Changing a nanobody against ribosomal protein mL62

The target is large ribosomal subunit protein mL62 from Eucestoda, possibly just one domain of it: EIEISYSNSSGPGGQHVNKAKTKVEIRFHVASASWIPDLLKPVILEKEANRISKDGFLIMQSDKTRQQLLNQADCLERLRRMVRTYLAQINKPEPPADTVERHQKA

The starting binder is a nanobody, numbered sequentially along its chain: DVQLVESGGGLVQPGGSLRLSCAASESIFRNNPMAWYRQGPGEQRELVAVISLSGTTVYADSVKGRFTISRDNAKNMVYLLMSNLRPEDTAVYYCNRNDDGPWGQGTQVTVSS

Modelled complex:
Amino acid sequence: EIEISYSNSSGPGGQHVNKAKTKVEIRFHVASASWIPDLLKPVILEKEANRISKDGFLIMQSDKTRQQLLNQADCLERLRRMVRTYLAQINKPEPPADTVERHQKA
Amino acid sequence: DVQLVESGGGLVQPGGSLRLSCAASESIFRNNPMAWYRQGPGEQRELVAVISLSGTTVYADSVKGRFTISRDNAKNMVYLLMSNLRPEDTAVYYCNRNDDGPWGQGTQVTVSS
């Protein structure tokens, strides 16, 4: 389950920013997410360790704009791209020729 | 050169449907989310729908379930399919990558009541 929360953007102006809840955070527990293929979970836990909490929650935030809906779309886009990237890595057969060519051309 | 051209608006009865189109210059469209905004008479411009580069969509509560945003990345086009239109949907509709300018001329949607 993906949890979506809203908060105030950090920045100058302090307490006036509290009324514009434009920062969006999404979070989910990686190991228990039923919508993530089980074979992908270790990859996410390893590759995204720096944004996974000690309790196993992956956290993404966006405050790129002053529009809550744009920031929510940004978070969801990043999540979708992350999953697609790691799925492609798992499903892609090893390309030994490409690895050797890169080493030779260095 | 930044260009946005909205079209497809018109006069429609309540419960009707319209499909809006937006042609965006590559500089606005490429690698950006796209959105539809609307501005009713005497009102502030409000965001109604967002579509990410890969097709993830987010909607304002007022239009959720009635409006559908889509994009064609090969043609730099954004669309808004509006269904079950209501008089309160009457507005000039604009597309943009964010809420900063520049803005196009917009396209007028009028739902007669």
């Amino acid at each position: 389950e993906i949890e979506i929360s809203y908060s105030n953007s950090s920045g100058p102006g302090g307490q006036h920013v509290n009324k514009a809840k434009t920062k969006v955070e999404i979070r989910f527990h990686v190991a228990s997410a039923s919508w993530i293929p089980d074979l992908l979970k270790p990859v996410i836990l390893e590759k995204e360790a720096n944004r996974i909490s000690k309790d196993g929650f992956l956290i993404m935030q966006s405050d790129k704009t002053r529009q809550q809906l744009l920031n929510q779309a940004d978070c969801l886009e990043r999540l979708r791209r992350m999953v697609r990237t790691y799925l492609a890595q798992i499903n892609k057969p090893e390309p030994p020729a490409d690895t050797v060519e890169r080493h030779q051309k260095a | 050169d930044v260009q946005l051209v909205e079209s497809g608006g018109g006069l429609v009865q309540p419960g009707g449907s319209l499909r809006l189109s937006c042609a965006a210059s590559e500089s606005i469209f490429r690698n950006n989310p796209m959105a539809w905004y609307r501005q009713g008479p005497g009102e502030q411009r409000e965001l109604v729908a967002v579509i990410s580069l890969s097709g993830t969509t987010v909607y304002a509560d007022s239009v959720k379930g009635r409006f559908t945003i889509s994009r064609d990345n090969a043609k730099n086009m954004v669309y808004l399919l509006m269904s079950n239109l209501r008089p309160e949907d009457t507005a000039v509709y604009y597309c943009n990558r964010n809420d900063d300018g520049p803005w196009g001329q917009g396209t007028q949607v009028t739902v007669s009541s």

Every structure and binding outcome here comes from computation rather than experiment.

The first candidate is N31G, in the binder's CDR1, where N31 makes no lasting contact with the target. The variant is predicted to bind about as strongly as the starting design, which stays in place. G31 makes no lasting contact either, and a new hydrogen bond from binder S54 to target R80 brings no clear gain.

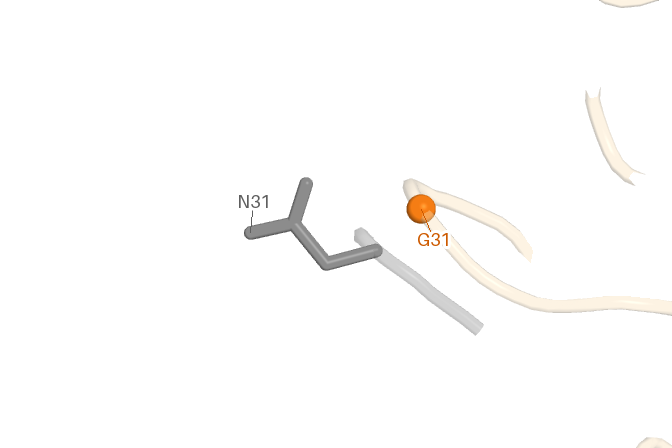
N31G, with the old side chain in gray and the new in orange; target residues, blue in these close-ups, are too distant to appear. Each close-up shows one of several predicted models, with close polar atoms joined by dashes; a bond that most other predictions lack is treated as absent in the text.

T56W + V58F changes CDR2. T56 rests against target L76 and hydrogen-bonds to R80, while V58 sits against target L69, Q72 and A73. With these changes, the binder's predicted hold loosens sharply, and they are dropped. The model cannot place the variant reliably. Aromatic rings may be too bulky against this helix, though either change could be responsible.

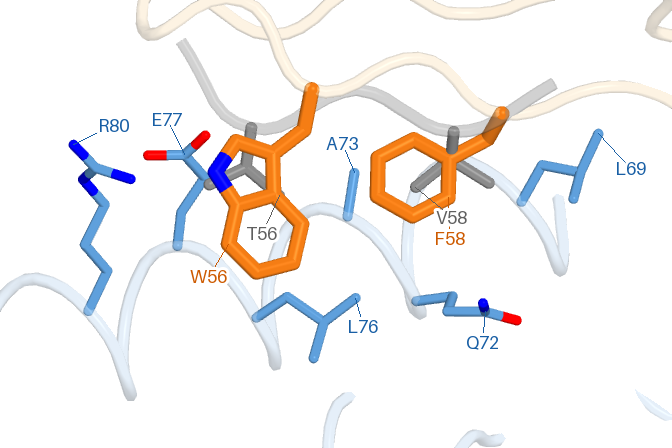
T56W + V58F with target L69, Q72, A73, L76, E77 and R80.

Next is S54G + D99S. In CDR2, S54 hydrogen-bonds to target E77 and, through backbone bonds, to both E77 and R80. In CDR3, D99 lies against target R66 and Q67 and forms a salt bridge with R66. The predicted complex is much weaker, so neither change is kept. Its arrangement is uncertain, but losing a hydroxyl and a charge together plausibly weakens both sites.

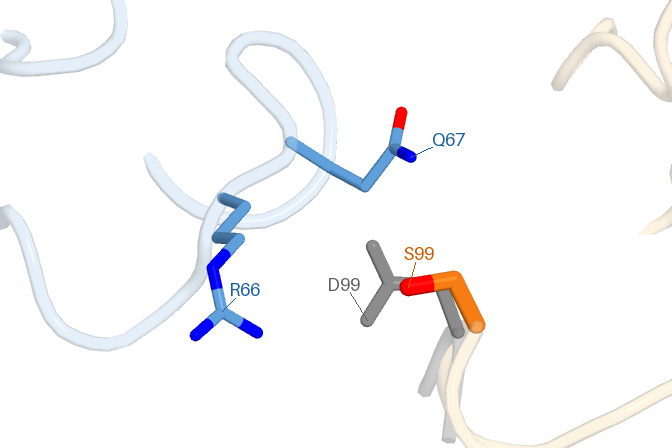
D99S with target R66 and Q67.

S54I + D99T alters the same contacts, to target E77 and R80 and to R66 and Q67. It is expected to lower binding greatly and is set aside. No dependable structure emerges. Isoleucine has no hydroxyl and threonine cannot form a salt bridge, but their effects cannot be separated.

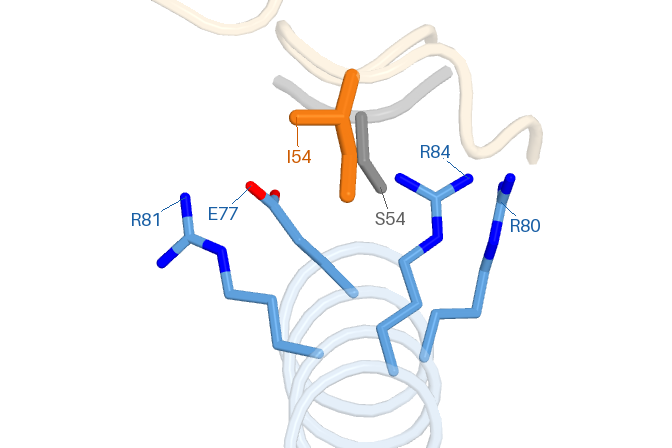
S54I with target E77, R80, R81 and R84.

R30S + S54E changes R30, a CDR1 residue with no stable target contact, and S54, the partner of target E77 and R80. The modelled hold is essentially unchanged, so the starting design remains. S30 also stays clear. E54 keeps a backbone bond to target E77 and forms salt bridges with R81 and R84, while binder T56 gains a hydrogen bond to E77. However, E54 also lies against the negatively charged E77, and repulsion may cancel the gains.

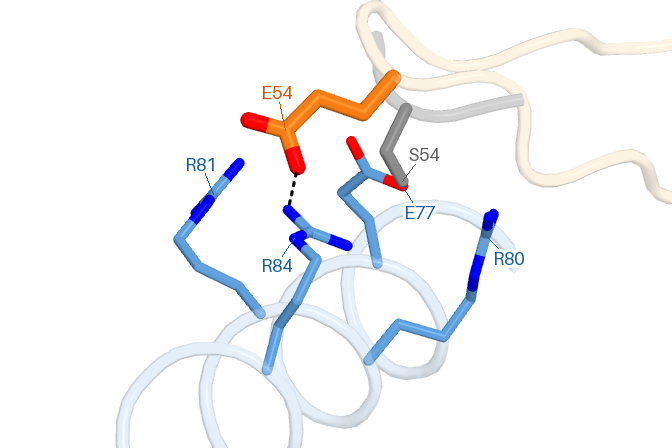
S54E with target E77, R80, R81 and R84.

In A35T + S54V, the old residues are CDR1's A35, which grazes target L70, and S54 beside target E77 and R80. The predicted effect on binding is strongly unfavorable, and the pair is dropped. With no reliable structure, crowding at binder position 35 and lost polarity at 54 are both possible causes.

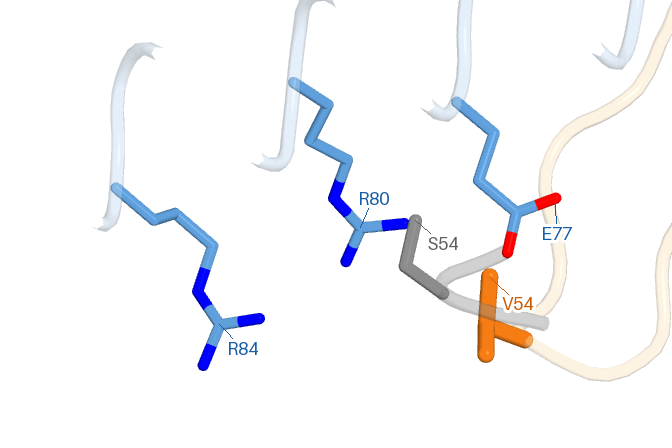
S54V with target E77, R80 and R84.

Y59R replaces a CDR2 tyrosine that only brushes target L69. The variant is predicted to bind about as well as the best design so far and is not adopted. Arginine brushes L69 just as lightly, suggesting that this side chain contributes little.

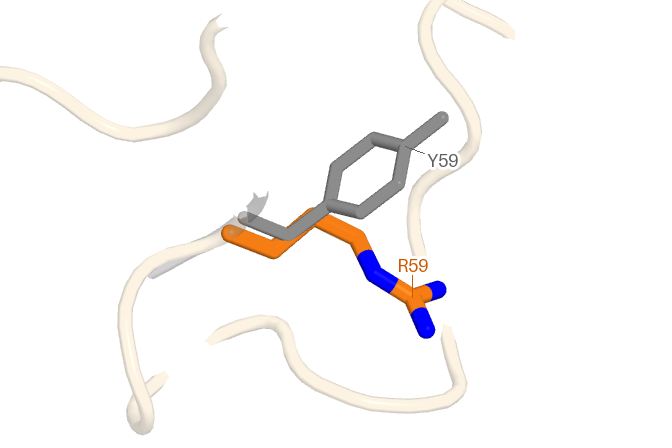
Y59R, with no target residue near enough to draw.

S54R + G55F replaces the serine bonded to target E77 and R80 and the neighboring glycine, which just reaches R80. The computed hold loosens greatly, and the changes are discarded. The binder has no convincing placement. Arginine may be repelled by the target's arginines, or the loop may need glycine's flexibility.

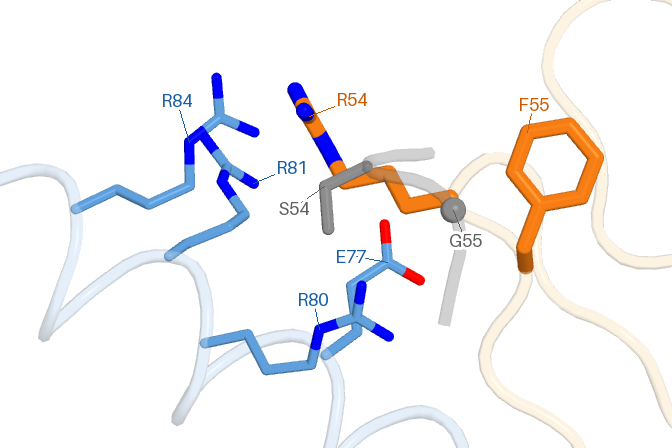
S54R + G55F with target E77, R80, R81 and R84.

S52N changes a CDR2 serine that sits against target E77 and hydrogen-bonds to it. The predicted complex is weaker, so serine stays. The variant's geometry is uncertain, but the longer asparagine probably fits poorly where a short hydroxyl meets the acid.

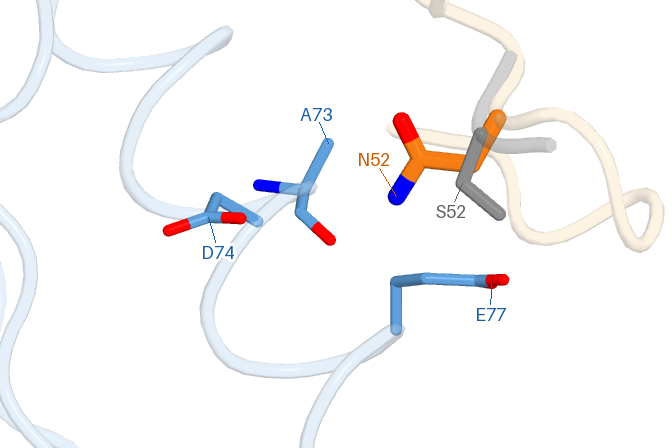
S52N with target A73, D74 and E77.

A35I changes the alanine at the edge of target L70. It is expected to lower binding sharply and is not kept. No trustworthy structure results, and so light a starting contact does not explain the loss. There may be little room for a branched side chain, which would also fit the A35T + S54V result.

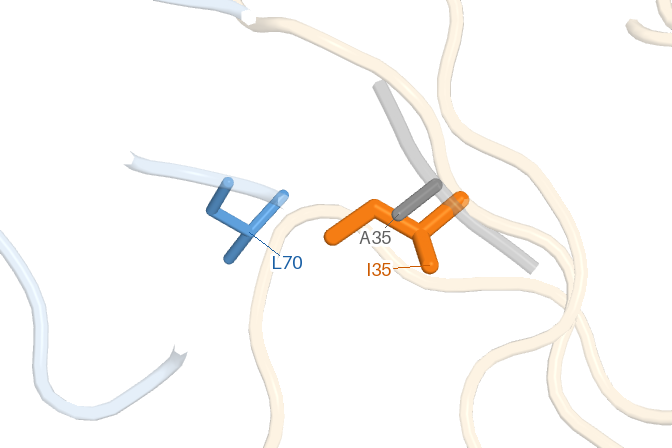
A35I with target L70.

L53R + Y59W changes two marginal CDR2 contacts: L53 skims target E77 and R81, and Y59 skims target L69. The predicted hold is about the same, and the starting design stays. R53 lies against target E77 and forms a salt bridge with it, but nearby R81 carries a like charge that may offset the benefit. W59 remains peripheral.

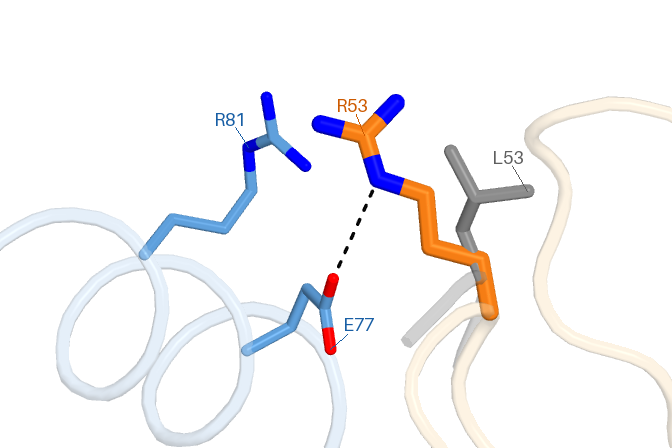
L53R with target E77 and R81.

S54P + Y59K again changes the binder's bonds to target E77 and R80 and its light touch on L69. The computed effect is strongly unfavorable, and both are dropped. There is no reliable structure, but proline is the likelier cause: it lacks both a hydroxyl and a backbone NH, while binder position 59 has tolerated other changes.

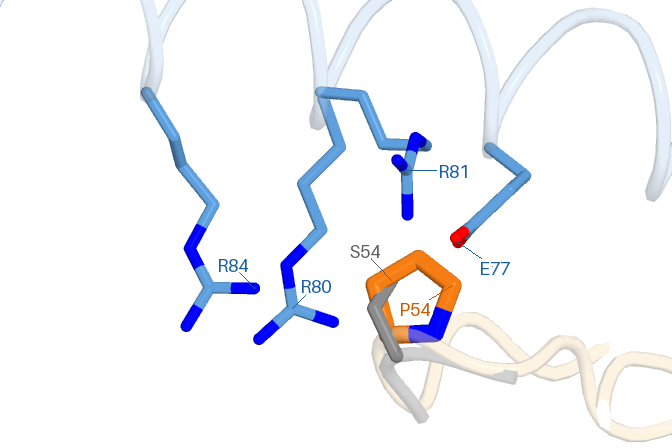
S54P, laid onto the earlier design's pose, with target E77, R80, R81 and R84.

V58Q + D99Y replaces the valine against target L69, Q72 and A73 and the aspartate paired with target R66. The variant is predicted to bind far less strongly and is set aside. Its placement is unresolved. Giving up either the hydrophobic contact or the salt bridge could account for the loss.

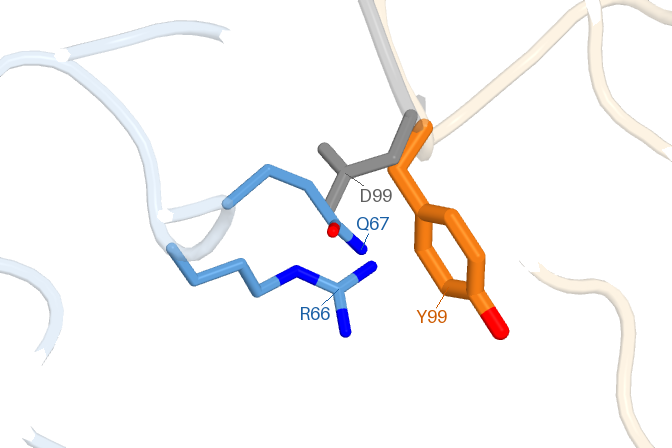
D99Y, laid onto the earlier design's pose, with target R66 and Q67.

P33H + L53P changes P33 in CDR1, which has no lasting target contact, and L53, which skims target E77 and R81. The predicted hold tightens greatly, making this the best design so far, and both changes carry forward. H33 lies against target A73, D74 and E77 and hydrogen-bonds to D74, while P53 settles against E77. Histidine seems to engage an unused acidic patch, and proline may stiffen CDR2, but neither can be credited alone.

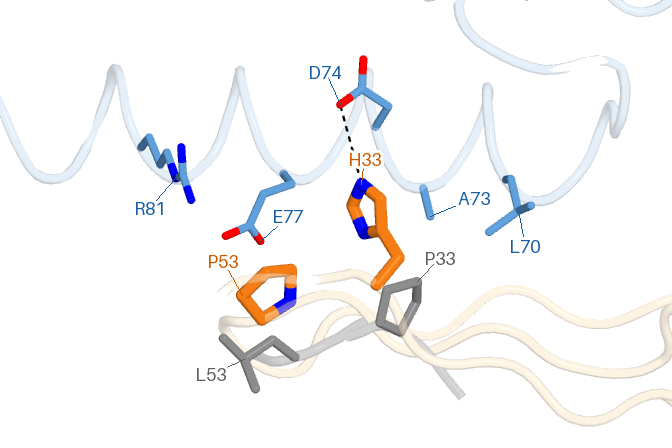
P33H + L53P with target L70, A73, D74, E77 and R81.

On this new background comes S54K + D100G. S54 now has backbone and side-chain bonds to both target E77 and R80, and CDR3's D100 forms a salt bridge with target R66. The modelled complex is much weaker, and neither change stays. No reliable structure is available, though removing an acid beside one target arginine and adding a positive charge near others could both hurt.

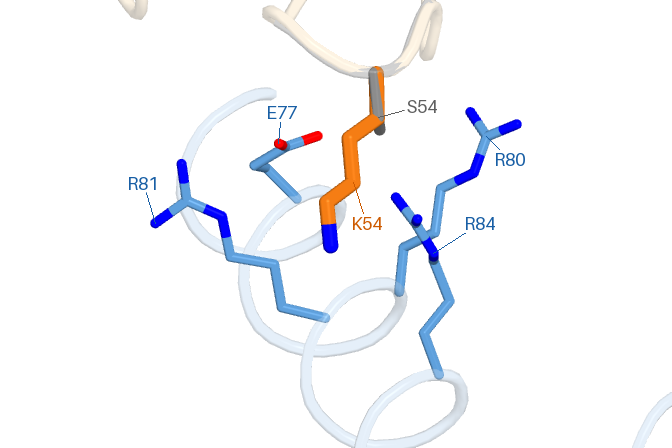
S54K, laid onto the earlier design's pose, with target E77, R80, R81 and R84.

T56I replaces the threonine that touches target L76 and hydrogen-bonds to R80. It is expected to raise binding and joins the best design so far. I56 gives up the hydrogen bond and lies against both L76 and R80. Hydrophobic contact with the leucine and the arginine's carbon chain appears to be worth more, at least with a side chain smaller than the tryptophan tried earlier alongside V58F.

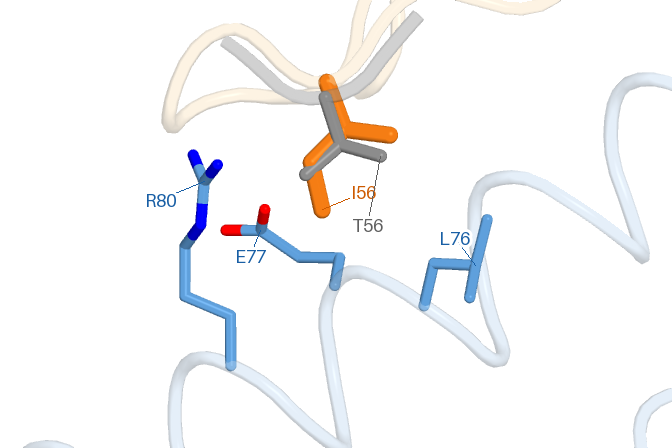
T56I with target L76, E77 and R80.

N98W changes a CDR3 asparagine that grazes target L70. The predicted hold is weaker, so asparagine stays. Tryptophan finds no lasting target contact. The contacts say little about why, though its bulk may disturb the loop carrying D99 and D100.

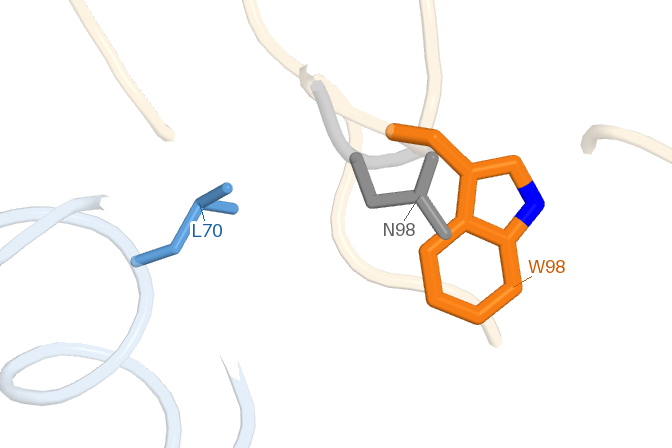
N98W with target L70.

D99E lengthens the acid that pairs with target R66 and touches Q67. Its predicted effect on binding is about neutral, and aspartate is retained. E99 keeps the salt bridge, lies against target T65, R66 and Q67, and hydrogen-bonds to R66's backbone. The extra contacts bring no clear gain, suggesting that the charge matters more than the reach.

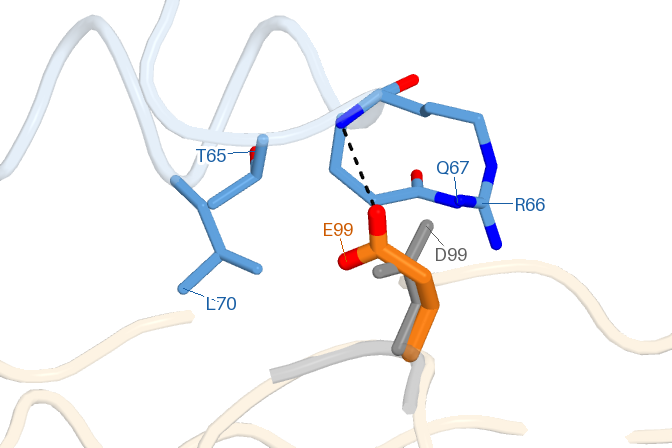
D99E with target T65, R66, Q67 and L70.

S54Y replaces the serine bonded to target E77 and R80. The variant is predicted to bind less strongly than the best design so far and is not kept. Y54 keeps a backbone bond to target E77 and rests against E77 and R81, but the other hydrogen bonds disappear, as does binder P53's contact with E77. The ring seems a poor substitute for that polar network.

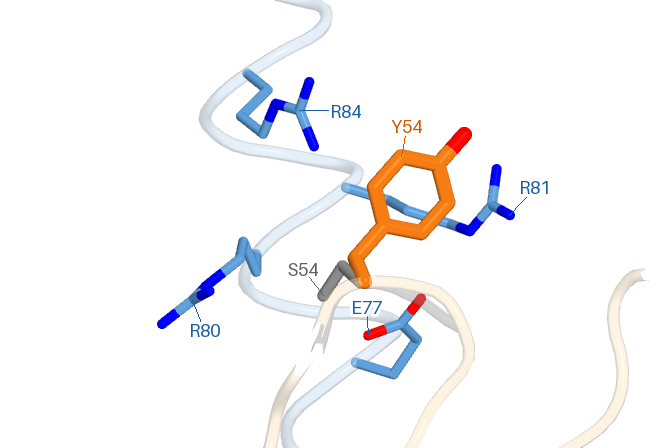
S54Y with target E77, R80, R81 and R84.

The best design overall carries P33H + L53P + T56I and is predicted to bind far better than the start, with a confidently modelled interface: DVQLVESGGGLVQPGGSLRLSCAASESIFRNNHMAWYRQGPGEQRELVAVISPSGITVYADSVKGRFTISRDNAKNMVYLLMSNLRPEDTAVYYCNRNDDGPWGQGTQVTVSS

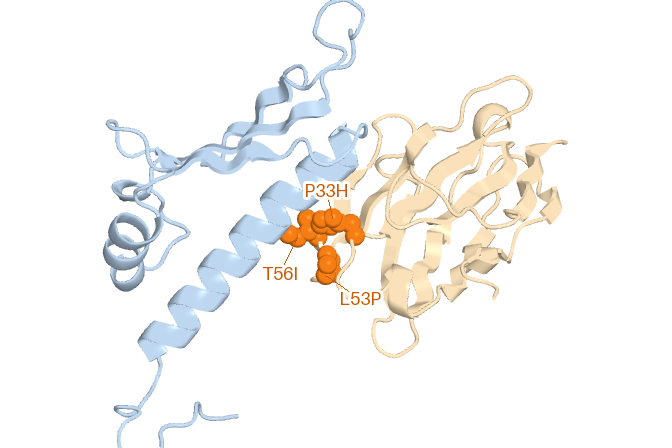
The whole final complex, with the target pale blue, the binder pale orange and the changed side chains as orange spheres.

The predictions favor a binder that covers the target's helix from L69 to R80 and the loop at R66 and Q67. Hydrophobic side chains of moderate size, the binder's framework L47 and CDR2 V50, I56 and V58, cover target L69, L70, A73 and L76. Around target D74, E77 and R80, the favored arrangement is a hydrogen-bonding histidine at binder position 33 together with proline at 53, and small serines at 52 and 54. Target R66 is best met by acids at binder positions 99 and 100, with aspartate or glutamate serving at 99.

The predictions disfavor isoleucine at binder position 35, asparagine at 52, tyrosine at 54 and tryptophan at 98. Paired changes also argue, less directly, against aromatics at 56 and 58 together, losing the CDR3 acids, and every other replacement tried at 54 except glutamate. Binder positions 30, 31 and 59 appear tolerant but offer little, and new charges near target E77 and R81 risk meeting a like charge beside the opposite one.